The target is Thoeris anti-defense 2-like domain-containing protein: MNIGEAIQALKSGKRVTREGWNGRGMFLILAGGYKVKKADLRAGGPINAEFLESRGLEEMEILPHIDMWTVNAHGRQAYLPGWLASQTDMLSEDWMIVE

The starting antibody Fv, with heavy (HC) and light (LC) chains each numbered sequentially: VH: EVQLVQSGAEVKKPGASVKVSCKASGYTFTSEFSYWVRQAPGQGLEWIGEIFPSVNLKNFNEKFKSRATLTVDTSTSTAYLELSSLRSEDTAVYYCARNSMPDYWGQGTLVTVSS VL: DIQMTQSPSSLSASVGDRVTITCKASQNFYNNLAWFQQKPGKAPKGLIRSASTLLSGVPSRFSGSGSGTDFTLTISSLQPEDFATYYCQQNSNTSSTFGQGTKVEIK

Folding the sequences together gives this model.
Amino acid sequence: MNIGEAIQALKSGKRVTREGWNGRGMFLILAGGYKVKKADLRAGGPINAEFLESRGLEEMEILPHIDMWTVNAHGRQAYLPGWLASQTDMLSEDWMIVE
Amino acid sequence: EVQLVQSGAEVKKPGASVKVSCKASGYTFTSEFSYWVRQAPGQGLEWIGEIFPSVNLKNFNEKFKSRATLTVDTSTSTAYLELSSLRSEDTAVYYCARNSMPDYWGQGTLVTVSS
Amino acid sequence: DIQMTQSPSSLSASVGDRVTITCKASQNFYNNLAWFQQKPGKAPKGLIRSASTLLSGVPSRFSGSGSGTDFTLTISSLQPEDFATYYCQQNSNTSSTFGQGTKVEIK
């Protein structure tokens, strides 16, 4: 698949990977696209109920974004919130749905 | 503007096959899953399978895998479900939908299997 | 295979009531859970995807929550047009499963 097809598979709720990532258990997922109510925000967080109150907001939107299940610098499985696509990733045609 | 238009009702005898069509418009057909569900009279929704046309990827409910065939005609933006070796319990309304978390549905196709 | 079990199988409620429907998965899966409404003789209509994301054109009285194996659809103030059967749906990379449905009847 090309990147366009991979994005559409993500929008179908599928996890996608590149051929070279699949052997390392790395993949992308689509996340976000929901609202969080002021009352549900953790006290003391960087965006909290007091911040929303100061802006006259009862809720905030978590925008759709792509996250990555990856391997950290210590060789352990890790979750990366917010995948940064390289030009090579965007132009690759070896995208596939994780089996 | 997204539309899925299904073929008309079918009456079949046990042991026959049926082929239901689903013509898509208003979106890039080859880059979306075509998703198939059925509903027997008075029963719930039952997933049959799905197809992603651009890479010919197919996933099936194991219950149907031996009898269901999913194909596409990309020149007409049409998805097809064929179900073989029909039994009376295959009497149902068959739906196509766009996406594996479906947002647009066809109108349904009644398939009646009776002797 | 992941089985989806809805509760209750049916309920009766009055206009204005808060209605809660639950869906339980037989095992943990990613939050690819959707909710659908179906009226007699009609195709299903999507309400919620990804456990909590309200679809376009769906009234704000509908909401979804949950994660892991336990998911909830809530109708905050039941309306006469909400008389229908509701289904949850999970979608994994290779399979998909519907709950058995919950029929909501208006008194």

All structures and effects on binding described here are computed, not measured.

## Design 1: HC F52D and HC S100I

Replacing HC F52 with aspartate and HC S100 with isoleucine ranks far worse than the starting template. HC F52, in CDR-H2, lies against target M1 and E5, while HC S100, in CDR-H3, only grazes target S12 and K14. The variant has no reliable pose. Trading a ring for an acid beside the acidic E5 is a plausible cause, though either replacement could be responsible.

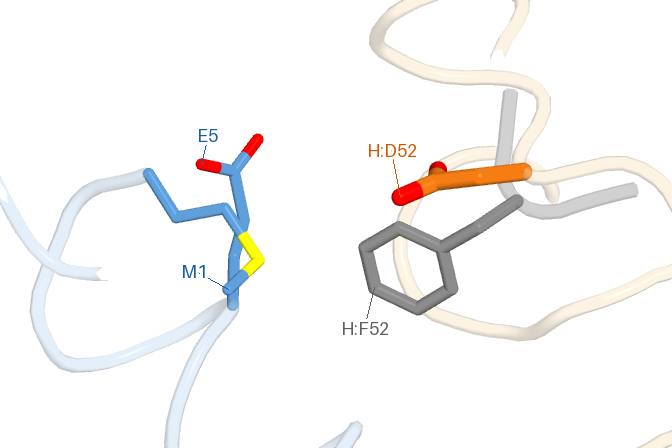
HC F52D is overlaid on the template pose near target M1 and E5, with the old side chain gray, the new one orange and target residues blue. In every panel, a dashed line is a polar contact in that particular model; the text counts only contacts that most of the models share.

## Design 2: HC S31K and HC F33D

Together, HC S31K and HC F33D are predicted to diminish binding sharply. In CDR-H1, HC S31 brushes target E5 and Q8, and HC F33 covers target S12, K14 and I97. The new charges might seem to complement E5 and K14, yet no dependable complex emerges. Lost aromatic packing may outweigh any attraction.

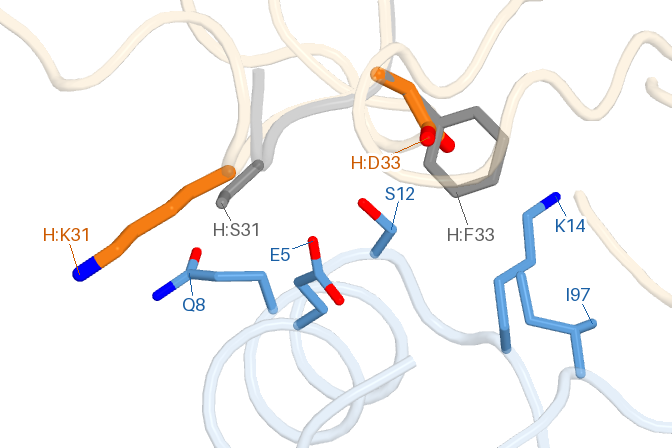
HC S31K and HC F33D are overlaid on the template pose by target E5, Q8, S12, K14 and I97.

## Design 3: HC S100K and LC S92R

The pair HC S100K and LC S92R ranks far below the template. Both serines sit near target K14, and LC S92, in CDR-L3, hydrogen-bonds to it through the backbone. The variant's placement is uncertain, but two long, positive side chains could crowd and repel that lysine.

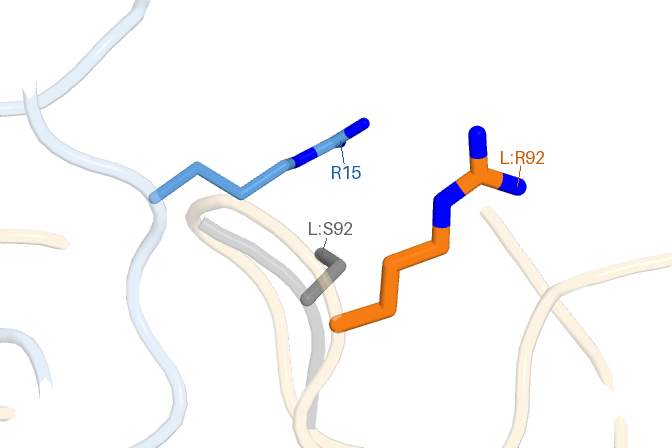
LC S92R is overlaid on the template pose near target R15.

## Design 4: HC E50Q

HC E50Q alone is predicted to diminish binding greatly. HC E50, in CDR-H2, forms a salt bridge with target K14, and with glutamine no convincing pose is found. Since glutamine keeps roughly the same shape, the negative charge is probably what matters.

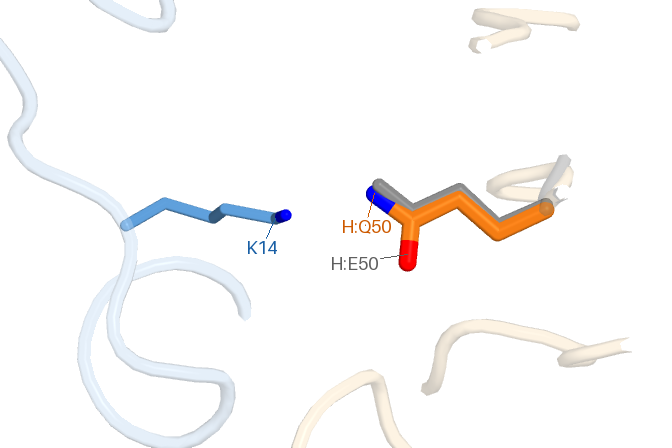
HC E50Q is overlaid on the template pose beside target K14.

## Design 5: LC S92Y

With LC S92Y, the design ranks far worse. A backbone bond like that from LC S92 to target K14 needs no particular side chain in principle, yet the model cannot place this variant reliably. Tyrosine and the earlier arginine are both bulky, suggesting limited room here.

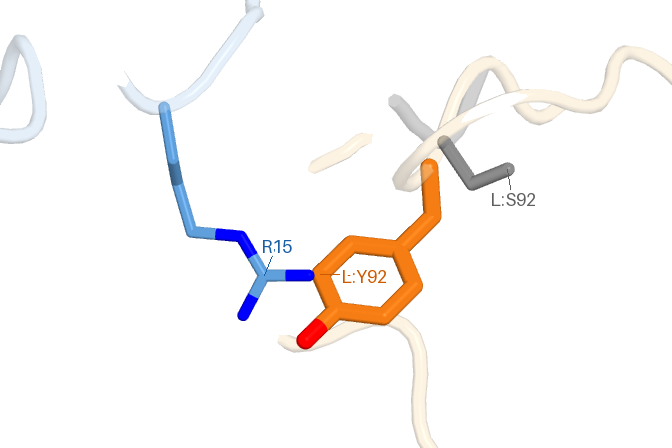
LC S92Y is overlaid on the template pose near target R15.

## Design 6: LC Y30F

LC Y30F is predicted to boost binding, and this design becomes the template. The tyrosine in CDR-L1 has no stable target contact, whereas phenylalanine settles against target R15, F27 and I29. Removing the hydroxyl probably lets the ring join this largely nonpolar patch without burying a polar group.

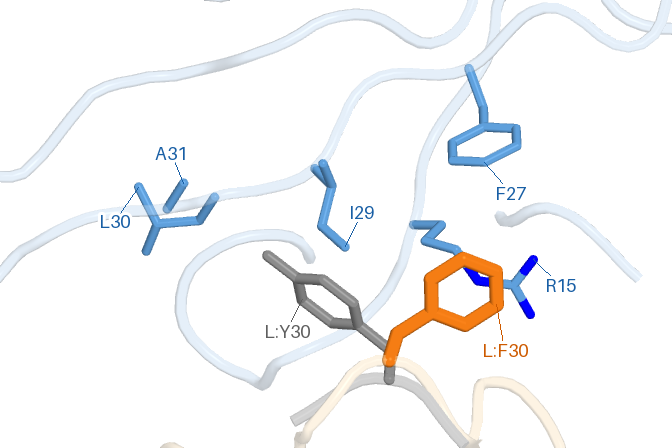
LC Y30F is shown with target R15, F27, I29, L30 and A31.

## Design 7: HC S31T and LC S52W

Adding HC S31T and LC S52W ranks better, so both carry forward. HC T31 packs against target Q8, and LC W52, in CDR-L2, against target Y34, where the serines made only glancing contact. The extra methyl group and broad ring plausibly fill gaps, though their contributions cannot be separated.

Nearby, HC F52 exchanges target M1 for Q8, HC S54 loses its packing on target E5, and HC S100 gains a backbone hydrogen bond to target S12.

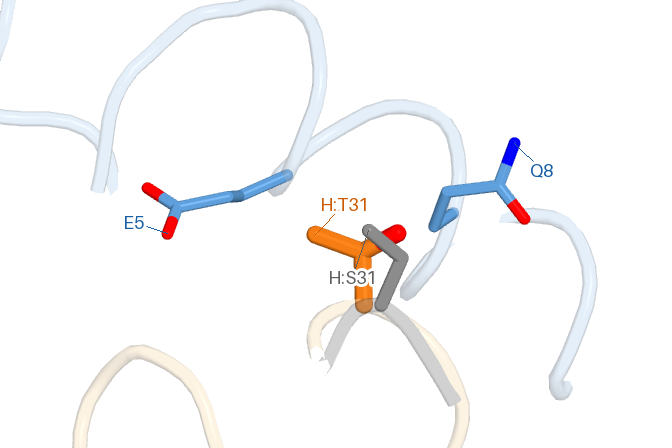
HC S31T is shown with target E5 and Q8.

## Design 8: HC F33Y and LC N32M

A boost in binding is predicted for HC F33Y with LC N32M, and both enter the template. HC Y33 keeps the ring against target S12 and K14 while trading I97 for A9. LC M32 gives up asparagine's hydrogen bond to the target G13 backbone, but still rests on G13 and now reaches I29. HC S100 also gains a hydrogen bond to target K14. Wider nonpolar coverage may repay the lost bond, although neither replacement is tested alone.

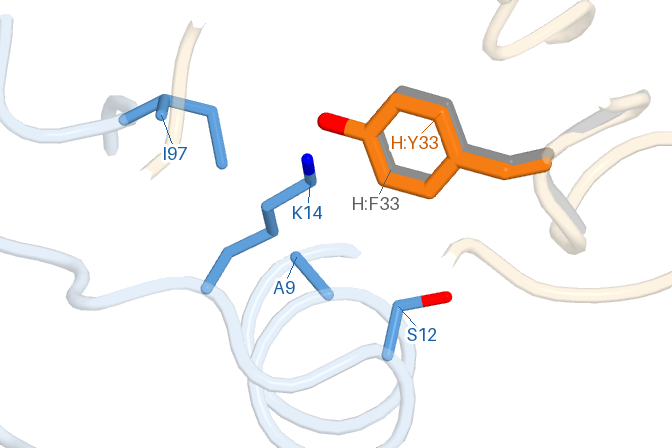
HC F33Y is shown with target A9, S12, K14 and I97.

## Design 9: HC E50G and LC T53A

Combining HC E50G with LC T53A ranks far worse than the template. Glycine cannot form the salt bridge to target K14, and alanine lacks the hydroxyl of LC T53, which touches target G33 and hydrogen-bonds to its backbone. No trustworthy pose results. Given design 4, the missing charge could suffice, leaving the importance of LC T53 unresolved.

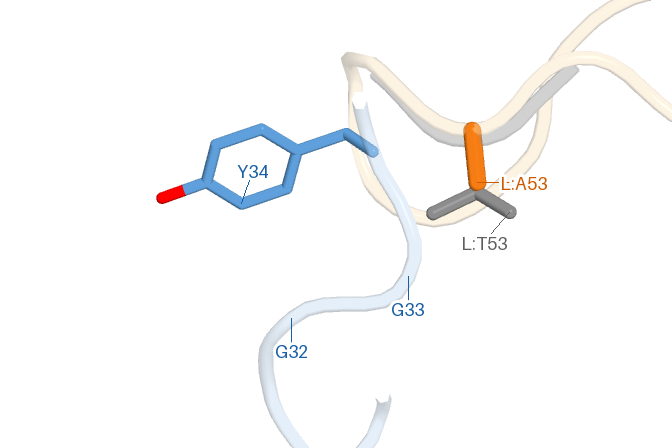
LC T53A is shown with target G32, G33 and Y34.

## Design 10: HC F52L

HC F52L is predicted to diminish binding. Phenylalanine lies against E5 and Q8 on a target helix, but leucine merely skims target M1, and HC S54 loses its hydrogen bond to E5. Hydrophobicity alone seems insufficient: the flat ring probably supplies the reach and shape this surface needs.

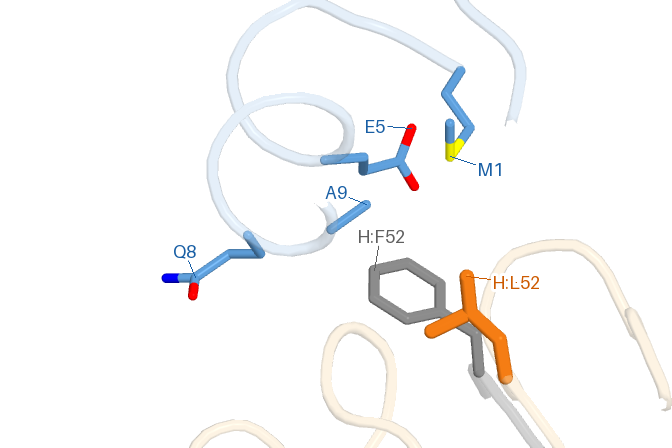
HC F52L is shown with target M1, E5, Q8 and A9.

## Design 11: HC Y33H and HC F52P

The design with HC Y33H and HC F52P ranks far worse. The template's two rings span target E5, Q8, A9, S12 and K14, and the variant has no credible pose. Histidine is smaller than tyrosine, and proline may distort CDR-H2 as well as shrinking its contact surface. Either could contribute.

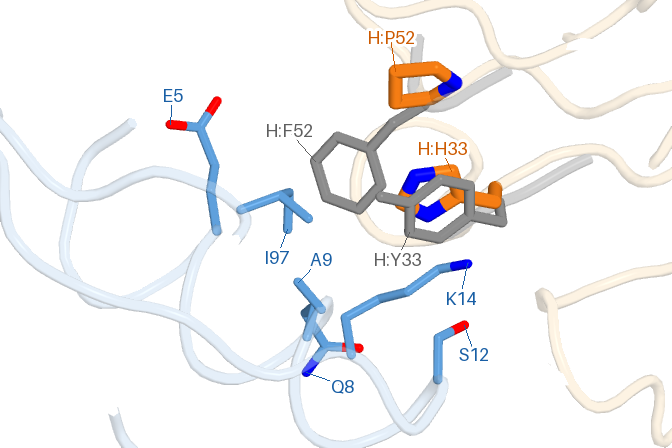
HC Y33H and HC F52P are overlaid on the template pose by target E5, Q8, A9, S12, K14 and I97.

## Design 12: HC T31S and LC N91Q

Reverting with HC T31S while adding LC N91Q ranks worse. Serine still contacts target Q8, though HC F52 slips from Q8 to target M1. In CDR-L3, LC N91 hydrogen-bonds to target K14 and the S12 backbone. The longer glutamine keeps K14 but bonds to the target G13 backbone instead, hinting that side-chain length matters.

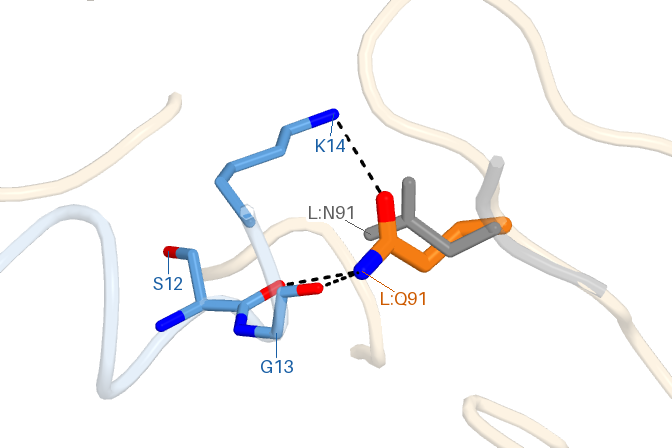
LC N91Q is shown with target S12, G13 and K14.

## Design 13: LC N91Y

Predicted binding is greatly diminished by LC N91Y. Tyrosine rests on target S12 and G13 but makes neither of asparagine's hydrogen bonds. HC T31 also leaves target Q8, HC N99 loses its bond to the target K11 backbone, and HC S100 loses its backbone bond to S12. LC N93 gains a backbone bond with G13, but the bulky ring appears to disrupt the wider network.

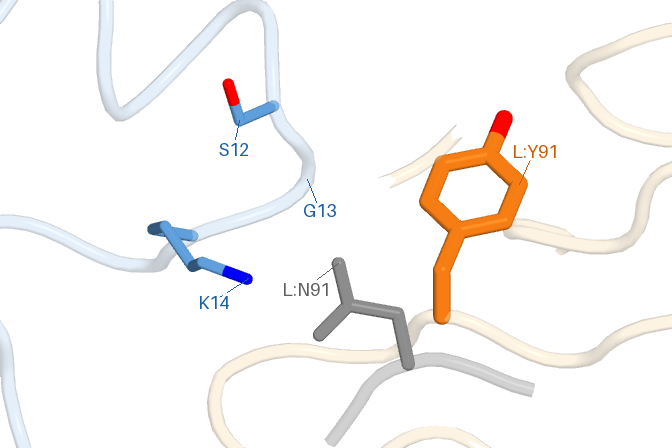
LC N91Y is shown with target S12, G13 and K14.

## Design 14: HC N59Y and LC W52V

HC N59Y paired with LC W52V ranks below the template. HC N59, in CDR-H2, hardly reaches target K14, while tyrosine hydrogen-bonds to target E99. LC V52 still touches target Y34, and HC S100 loses its bond to K14. That loss and valine's smaller surface may outweigh the new bond.

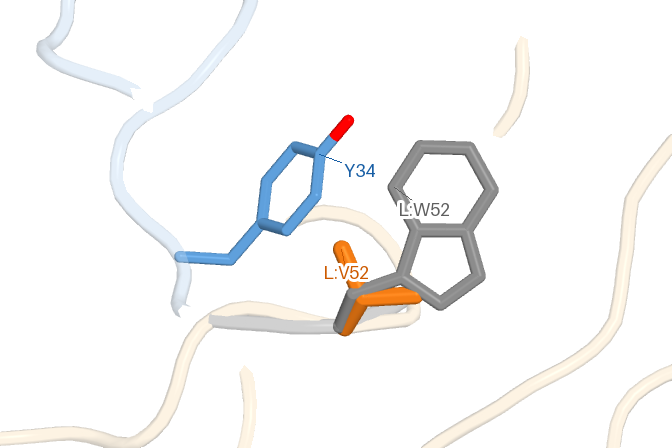
LC W52V is shown with target Y34.

## Design 15: HC L57T and LC N91H

HC L57T and LC N91H together are predicted to diminish binding. In CDR-H2, threonine loses leucine's contact with target I97, and HC F52 comes away from target Q8. LC H91 packs on target G13 and K14 and keeps the K14 hydrogen bond. Like glutamine and tyrosine, however, it misses the target S12 backbone, a likely part of the cost.

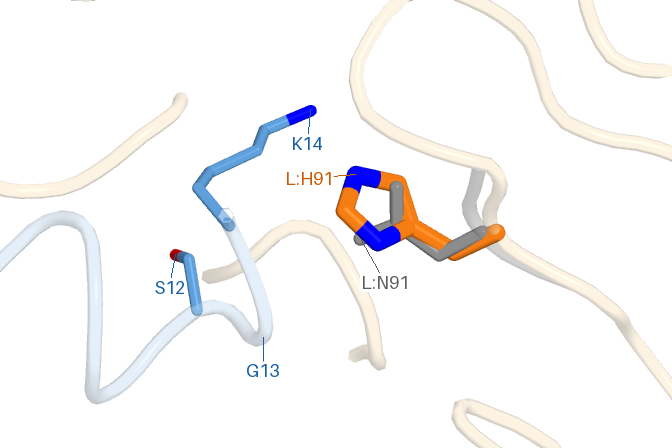
LC N91H is shown with target S12, G13 and K14.

## What the target wants

Design 8 is the best overall, ranking far better than the start with a confidently predicted interface. It carries HC S31T, HC F33Y, LC Y30F, LC N32M and LC S52W.

Its sequences are: VH: EVQLVQSGAEVKKPGASVKVSCKASGYTFTTEYSYWVRQAPGQGLEWIGEIFPSVNLKNFNEKFKSRATLTVDTSTSTAYLELSSLRSEDTAVYYCARNSMPDYWGQGTLVTVSS VL: DIQMTQSPSSLSASVGDRVTITCKASQNFFNMLAWFQQKPGKAPKGLIRSAWTLLSGVPSRFSGSGSGTDFTLTISSLQPEDFATYYCQQNSNTSSTFGQGTKVEIK

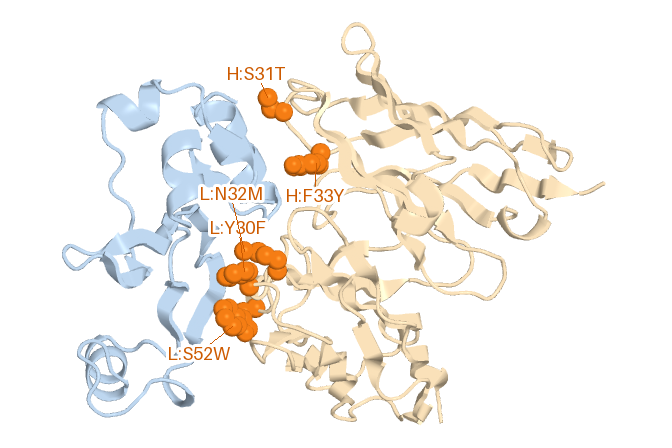
The final complex shows the target in pale blue, the binder in pale orange and side chains that differ from the start as orange spheres.

The predictions favor a precise polar center around target K11 to K14. They favor a negative charge at HC 50 for K14, and a short amide at LC 91 that reaches both K14 and the S12 backbone. Small serines remain at HC 100 and LC 92. HC N99 and LC N93 add hydrogen bonds to the target backbone, though neither is varied.

Around that center, the predictions favor packing: aromatic rings at HC 33 and HC 52 along the target helix, and phenylalanine at LC 30 against target R15, F27 and I29. With less certainty, because they change only in pairs, they support HC T31 on target Q8, HC L57 on I97, LC M32 on I29 and LC W52 on Y34.

They disfavor neutralizing HC E50, enlarging LC N91 or LC S92, removing the ring of HC F52, and probably adding positive charge beside target K14.